Tuning a minibinder against a 3-keto-disaccharide hydrolase domain

The target is a 3-keto-disaccharide hydrolase domain-containing protein from Chloroflexota, and the binder is a 91-residue minibinder.

Target sequence, possibly a single domain: MNRLRWLLPLLLLALAASACQSYRIADLLTQSGDALFKDDFSDPTSGWARSVSSSGAMDYFGGGFRIWVDTTDYDLWSTPGLNFRDVRIETDVYMIGGPFENRFGLLCRYRDARDYYFFIISSDGYYGIGKLSGGLRSLLGQTMMAYSPAITQGVAINHLRADCVGETLTLYVNGQPVGMAQDADLPDGDVGLLAGTFEQPGTDAVFDNFVVIKP

Starting binder: MSSRILEIEVIRIEENALYIESEYEDYPEPIIYKAIADDDMDEDGVEVEVLDPDSGEELAVYNLNSPGLPDYHKVAIKFRLIKHGFLPPVR

Modelled complex:
Amino acid sequence: MNRLRWLLPLLLLALAASACQSYRIADLLTQSGDALFKDDFSDPTSGWARSVSSSGAMDYFGGGFRIWVDTTDYDLWSTPGLNFRDVRIETDVYMIGGPFENRFGLLCRYRDARDYYFFIISSDGYYGIGKLSGGLRSLLGQTMMAYSPAITQGVAINHLRADCVGETLTLYVNGQPVGMAQDADLPDGDVGLLAGTFEQPGTDAVFDNFVVIKP
Amino acid sequence: MSSRILEIEVIRIEENALYIESEYEDYPEPIIYKAIADDDMDEDGVEVEVLDPDSGEELAVYNLNSPGLPDYHKVAIKFRLIKHGFLPPVR
Repeated sequence: MNRLRWLLPLLLLALAASACQSYRIADLLTQSGDALFKDDFSDPTSGWARSVSSSGAMDYFGGGFRIWVDTTDYDLWSTPGLNFRDVRIETDVYMIGGPFENRFGLLCRYRDARDYYFFIISSDGYYGIGKLSGGLRSLLGQTMMAYSPAITQGVAINHLRADCVGETLTLYVNGQPVGMAQDADLPDGDVGLLAGTFEQPGTDAVFDNFVVIKP
Repeated sequence: MSSRILEIEVIRIEENALYIESEYEDYPEPIIYKAIADDDMDEDGVEVEVLDPDSGEELAVYNLNSPGLPDYHKVAIKFRLIKHGFLPPVR
């Protein structure tokens, strides 16, 4: 019997254990308020998913990151390919085209295209906190998007902050808390950016100064 | 048909001003703006000159928040001013 055949399973187990230890060690070495990740989008090789299709485009644009959605009732999103547990996410978002009945914002606890939390605003002054679960989109703690005077409507700039801390999901717009929801389904995953459409195509948004902070 | 920003480029940087070439869906030609920053980083103090692309001559002057500037043009200019540190981030 070849002794080398018995060593391969142990090596694979050691590699998996090392990955788990690295994640836990990084969490222990950071303090509340530390920046876990920053991107000002000045480097177009910084790792965000990019695409061009009949449904729209996602790419670096003018020193930011652009998501343009050219299909009705549709979302596009990009992630930097990382993994987090508790996060505070911040970005600036510029509405640069399309209808005011739109959606754009942040995501956290992203596992795949079917499972993540999202935080959105619309250019007509509404917000939502929700999830995809098994590919099904739903809002959390609300039946429809809700109005907030904190949102700067129209062709405008908004600052978004999403806190994904334990089971609590909180959205801030322009420094004001606008909504909160509770959900226990997704404990960790990636962060990201999204934009989407309702009945009219053409949502076009640029994001900048993306930061992930340890809460 | 809604308008939108098609392209934004800073073509020149001065100590207190940006030269921004931008394209908009409802304008057939690029527009060159010289945005002159405010010393206190107050957007109400920012002047915006429209420049002739061939001669560089000033064709018009606006305050950044003037109703005479289309909203897409204001957002394009603000984006680049914030990016280059001539305006503070939105809070």

The site spans target strands bearing Phe61, Arg66, Trp68, Tyr94, Ile157 and Asp208, along with neighboring loops. The binder meets it with its N-terminal segment, a helix and its C-terminal tail. Every structure and binding outcome here comes from computation, not experiment. Each design mutates the best binder so far, the incumbent, and is compared with it.

Binder Leu6, in the first strand, grazes target Phe61, while Arg91, in the tail, brushes target His159, Asn174 and Gly175. Is the predicted effect of Leu6Asp + Arg91Asn on affinity positive, negative or null? Strongly negative. No reliable binding arrangement emerges. Such faint contacts hardly explain the loss, though aspartate, a poor strand former, may unsettle the binder.

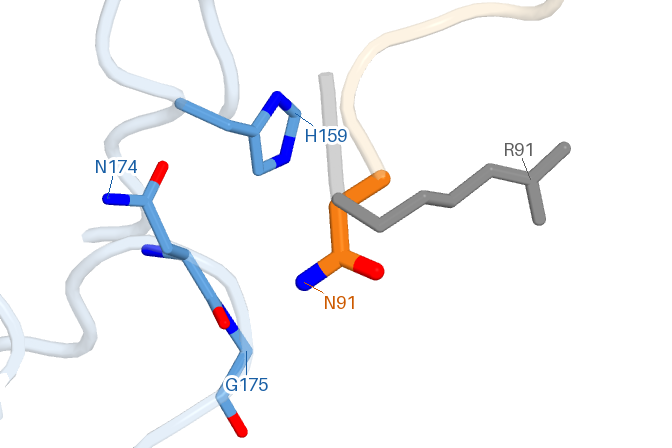
Arg91Asn laid onto the earlier pose near target His159, Asn174 and Gly175, with the old side chain gray, the new one orange and target residues blue. Here and below, any dashes link polar atoms that lie close in one sampled model; only those that persist from model to model count as bonds in the text.

Binder Ser3, in the opening loop, skims target Gly97 and Gly98, and helix residue Phe79 rests against target Gly62, Tyr94, Val206 and Asp208. Does Ser3Ile + Phe79Arg reduce predicted binding? Yes, it does. Ile3 remains peripheral. Arg79 forms a salt bridge with Asp208 and a hydrogen bond to the Gly62 backbone, but binder Ile5 loses its backbone bond to target Ile96. The new polar contacts may not repay the loss of an aromatic ring.

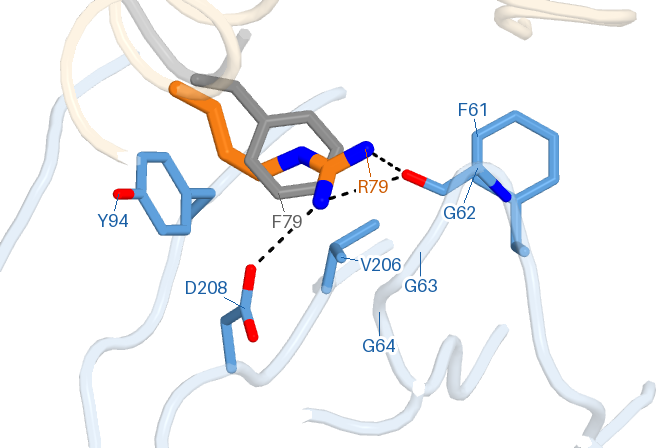
Phe79Arg among target Gly62, Tyr94, Val206 and Asp208.

Lys83, on the binder's helix, makes a salt bridge with target Asp208 and hydrogen-bonds to the backbone of target Asp40 and Gly63. Should Lys83Glu improve, impair or maintain binding in the model? It impairs it severely, leaving no credible complex. Glutamate cannot donate those hydrogen bonds and would probably repel Asp208.

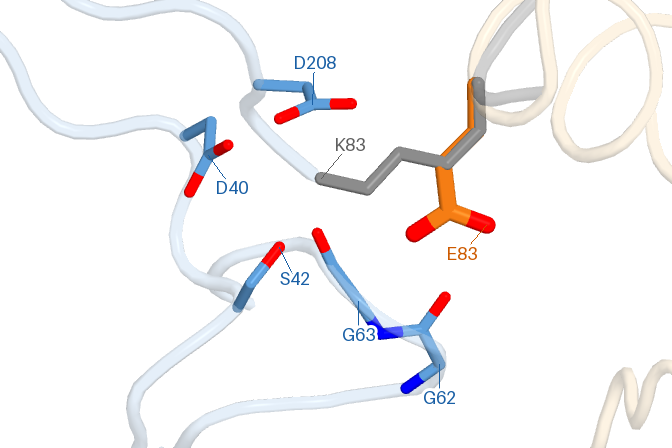
Lys83Glu laid onto the earlier pose beside target Asp40, Gly63 and Asp208.

Binder Arg4 touches target Trp68 and Gly97 and pairs with Asp204, despite the like charge of nearby Arg66. Binder Ile5 lies against target Ile96, backbone bonded to backbone, and Arg80 hydrogen-bonds to the target's Gly62 backbone. What would you anticipate from Arg4Ser + Ile5Gln + Arg80Glu? A predicted decline in binding. The pose shifts: Ser4 loses contact, Gln5 moves to Arg66 and Trp68, and Glu80 only grazes the target. Losing the arginines' interactions may contribute, but the mutations cannot be separated.

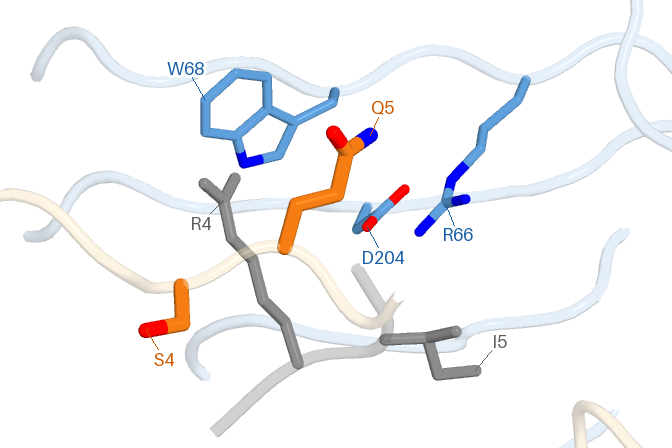
Ile5Gln and Arg4Ser near target Arg66, Trp68 and Asp204, with the old binder laid onto the new pose.

Ile8, in the binder's first strand, leans on target Phe61. Does Ile8Ser improve predicted binding? Yes, and this design becomes the incumbent. Ser8 still touches Phe61. Binder Ile5 trades its backbone bond with target Ile96 for one with Arg66, and binder Tyr72 gains contact with target Met95 and a hydrogen bond to the Gly98 backbone. The smaller side chain may let the binder settle more comfortably.

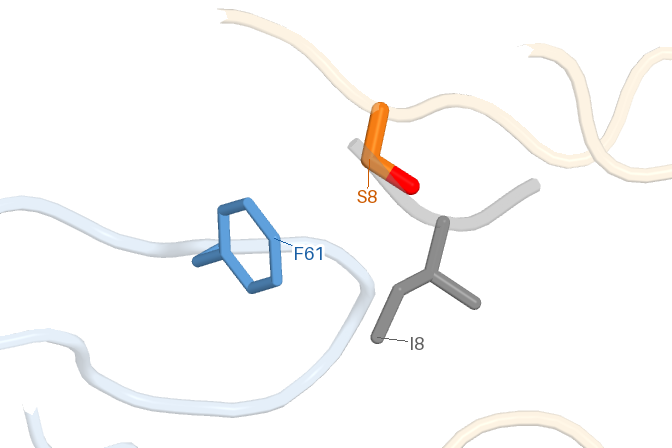
Ile8Ser beside target Phe61.

Binder Ile5 now touches target Phe61, while Phe79 spreads across target Phe61, Gly62, Gly64, Tyr94, Val206 and Asp208. Would Ile5Val + Phe79His be expected to bind any differently from the incumbent? Yes, more weakly. Val5 preserves its contacts. His79 keeps Tyr94 and hydrogen-bonds to Asp208 but loses the rest, making the smaller, more polar ring the likelier cause.

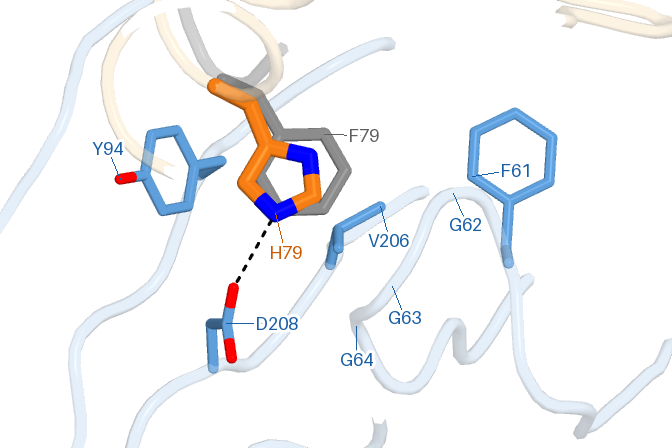
Phe79His among target Phe61, Tyr94, Val206 and Asp208.

Ser22, in the binder's second strand, makes no lasting target contact. Does Ser22Val have a positive, negative or null effect on computed affinity? Negative. Val22 also stays clear of the target, so any effect is presumably indirect. Binder Arg4 regains its salt bridge with target Asp204, but binder Tyr72 loses its bond to target Gly98, and the helix loses contacts with target Gly64 and Tyr94.

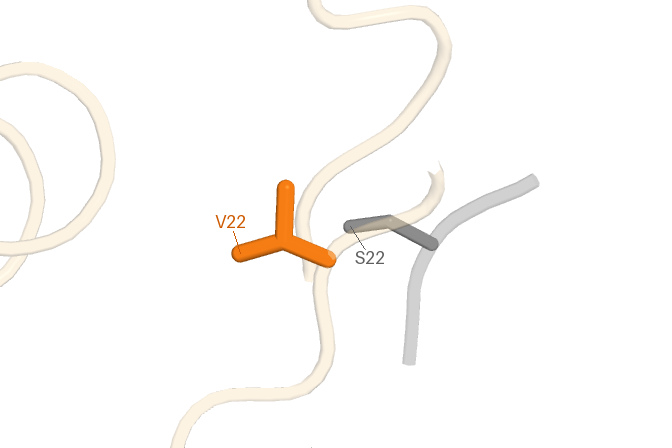
Ser22Val, with no target residue close enough to draw.

Binder Leu6 skims target Arg66, Arg80 skims target Phe61 and Gly62, and Arg91 lies against target His159. Does Leu6Tyr + Arg80Val + Arg91Asn reduce binding in the model? Yes, drastically, and no trustworthy pose remains. This is the second collapse involving Arg91Asn, but both also alter Leu6, so the cause stays open.

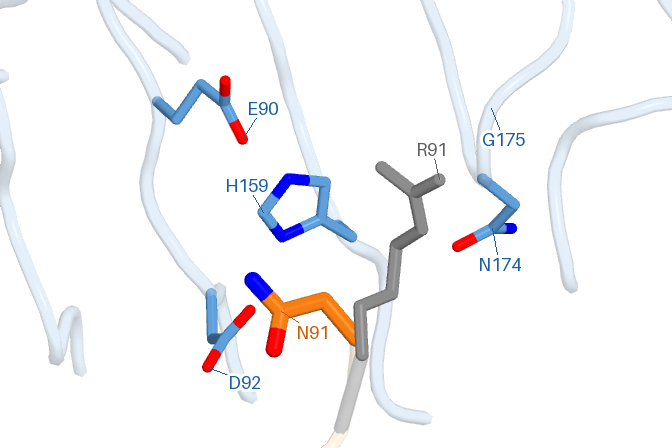
Arg91Asn near target Asp92, His159 and Asn174.

Binder Ile5 contacts target Phe61, and its backbone hydrogen-bonds to target Arg66. Is Ile5Tyr predicted to improve, impair or maintain binding? To impair it greatly. Tyr5 lies against target Arg66 and Trp68 instead, and the backbone bond passes to binder Leu6. The ring seems too bulky for the isoleucine's place, displacing this segment.

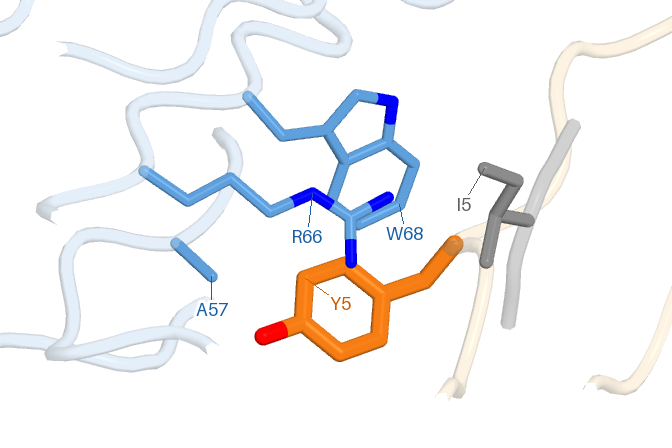
Ile5Tyr near target Arg66 and Trp68, with the old binder laid onto the new pose.

Binder Arg4 touches target Trp68, helix residue Asp71 touches target Val155, and Lys83 engages target Asp40, Gly63 and Asp208. If you tried Arg4Tyr + Asp71Ser + Lys83Arg, what would you anticipate? A steep decline in predicted binding, with no dependable complex. Arginine keeps the charge at position 83 but may fit less well than lysine, although either accompanying mutation could be responsible.

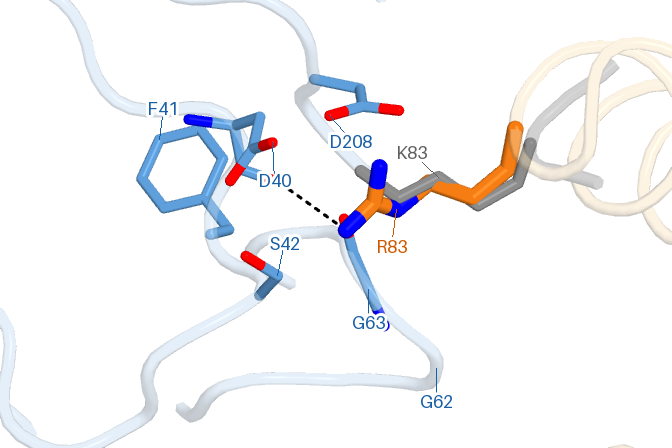
Lys83Arg beside target Asp40, Gly63 and Asp208.

Binder Arg4 sits against target Trp68 and Ser8 against target Phe61. Tyr72, on the helix, covers target Met95, Ile96, Gly97 and Val155 and bonds to Gly98. Does Arg4Met + Ser8Ile + Tyr72Ile improve modelled binding? No, it makes it far worse. Met4 and Ile8 keep those packing partners, while Ile72 retains only Val155. Undoing the helpful Ile8Ser plausibly accounts for part of the loss.

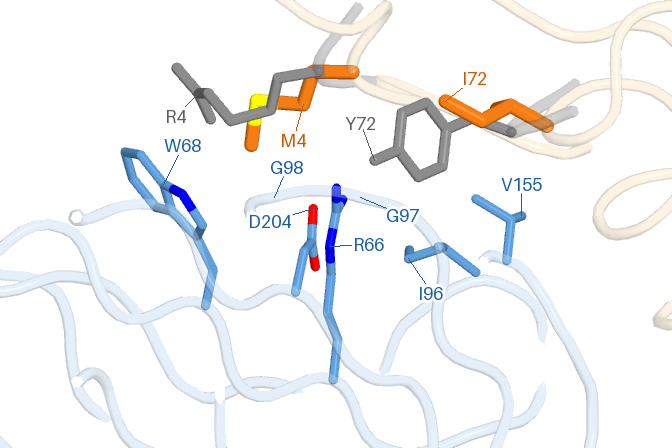
Tyr72Ile and Arg4Met near target Arg66, Trp68, Ile96 and Val155.

Binder Tyr72 has that same broad footprint in the incumbent. Would Tyr72Glu change predicted binding? No, it is essentially the same, and the incumbent stays. Glu72 touches only target Ile96 and Val155. The ring and its hydrogen bond therefore appear dispensable, which cautions against blaming the previous loss on their removal.

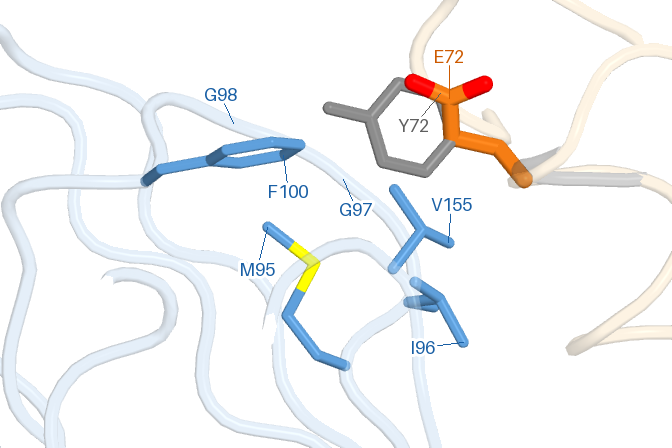
Tyr72Glu near target Met95, Ile96, Gly98 and Val155.

Neither Pro67, in a binder loop, nor Ala76, on the helix, makes steady contact with the target. Is the predicted effect of Pro67Asp + Ala76Leu positive, negative or null? Positive, and both carry forward. Asp67 remains out of contact, but Leu76 reaches target Phe61 as binder Ser8 leaves it, and binder Ile5 regains target Ile96. Leucine covering an aromatic ring is a plausible source of the gain, though it is not tested alone.

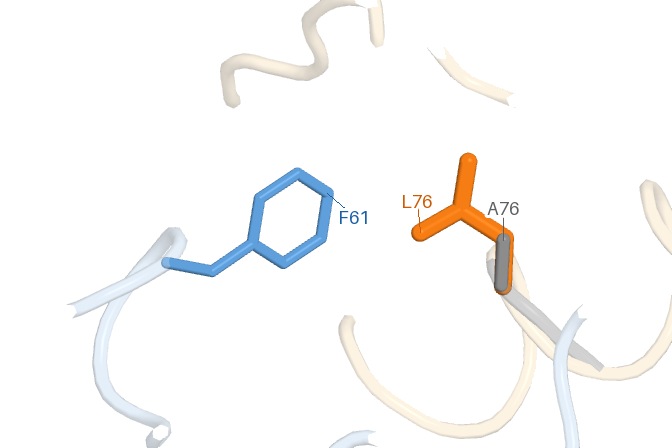
Ala76Leu beside target Phe61.

Binder Glu7, in the first strand, and Tyr27, in a loop, stay off the target, while Arg80 touches target Gly62 and hydrogen-bonds to its backbone. Does Glu7Gly + Tyr27Glu + Arg80His reduce predicted binding? No, it increases it, and all three join the incumbent. Gly7 grazes target Phe61, Glu27 makes no contact, and His80 only skims Gly62. Binder Ser8 returns to Phe61 and Val75 gains target Ala156. A subtle reseating may help, but the contacts single out no mutation.

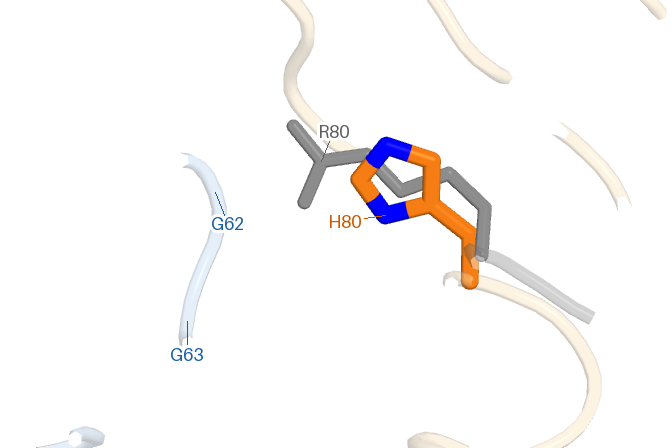
Arg80His beside target Gly62 and Gly63.

Binder Leu6 brushes target Arg66, and Val90, in the tail, nestles against target Asp92, Ile157 and His159. Is Leu6Ile + Val90Thr likely to improve, impair or maintain computed binding? It impairs it. Ile6 lightly touches target Phe61 and Arg66. Thr90 keeps Ile157 and hydrogen-bonds to Asp92, but gives up His159 to binder Arg91. The hydroxyl may be a poor exchange for valine's nonpolar surface.

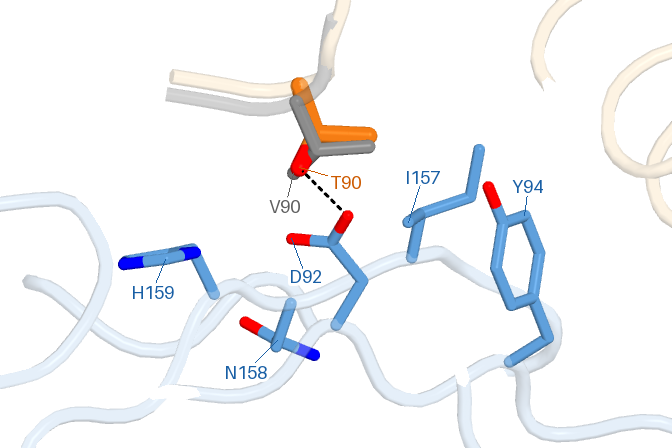
Val90Thr among target Asp92, Ile157 and His159.

Binder Ile5 touches target Phe61 and Ile96, Phe79 spans target Gly62, Gly64, Tyr94, Val206 and Asp208, and Val90 meets target Asp92, Ile157 and His159. What would you anticipate from Ile5Leu + Phe79Leu + Val90Glu? A large drop in predicted binding. Leu5 loses Ile96, Leu79 keeps only Tyr94 and Val206, and Glu90 keeps only Ile157. Thinner packing throughout probably adds up, and Glu90 may also be repelled by Asp92.

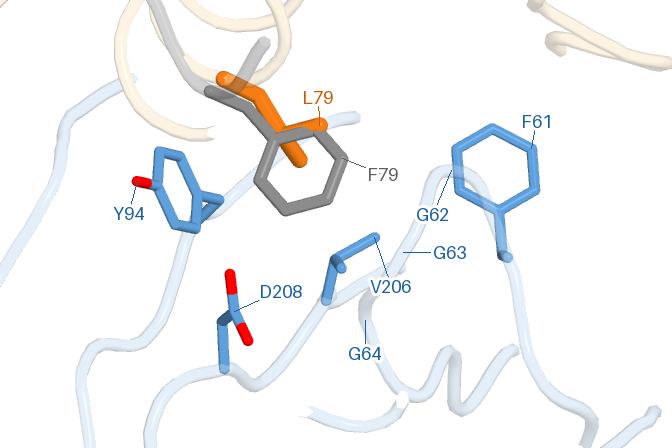
Phe79Leu among target Gly62, Tyr94, Val206 and Asp208.

Binder Leu6 still only brushes target Arg66. Does Leu6Ile alone improve predicted binding? No, it is roughly neutral, and the incumbent stands. Ile6 skims target Phe61 and Arg66, a similarly marginal role. This points to Val90Thr as the costly half of the earlier pair.

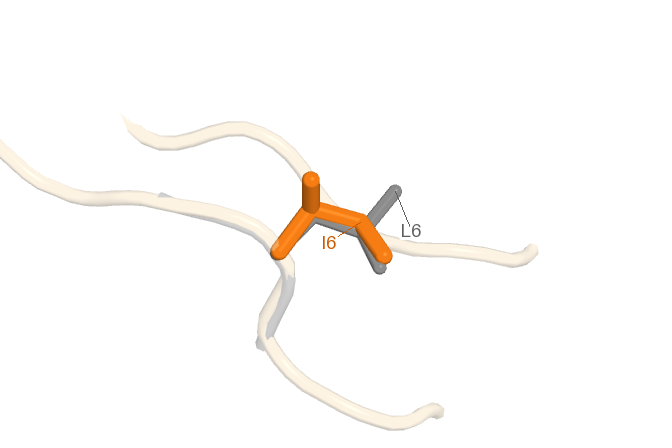
Leu6Ile, with no target residue close enough to draw.

The best design carries Glu7Gly + Ile8Ser + Tyr27Glu + Pro67Asp + Ala76Leu + Arg80His. It has a confidently modelled interface and is predicted to bind far better than the starting binder.

Final binder: MSSRILGSEVIRIEENALYIESEYEDEPEPIIYKAIADDDMDEDGVEVEVLDPDSGEELAVYNLNSDGLPDYHKVLIKFHLIKHGFLPPVR

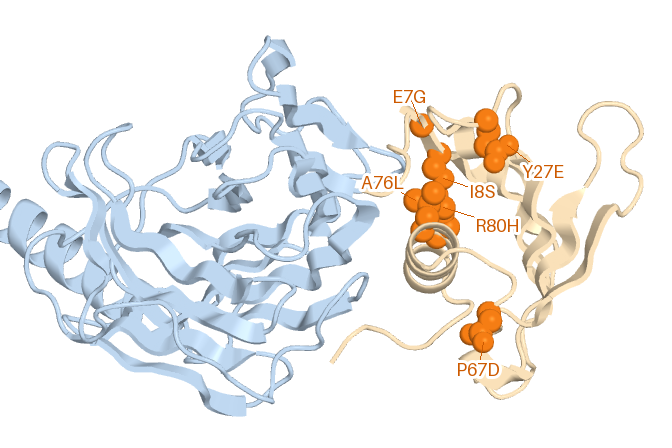
The final complex, with the target pale blue, the binder pale orange and side chains that differ from the start as orange spheres.

For this target, the predictions favor a helix with lysine at binder position 83, facing target Asp208 and the Asp40 and Gly63 backbone, and phenylalanine at 79, over target Tyr94 and Val206. Every design replacing Phe79 fares worse, though each carries other mutations. Around target Phe61, they favor isoleucine at binder position 5, a small serine at 8 and probably leucine at 76. In the tail, nonpolar valine suits position 90, against target Ile157 and His159. Binder Arg4 and Arg91 are prudent to keep, although neither is tested alone, whereas position 72 tolerates glutamate and position 6 isoleucine.

The predictions argue against a negative charge at 83, a bulky ring at 5 and valine at 22. They also discourage trading close nonpolar packing at 79 or 90 for a new hydrogen bond or salt bridge.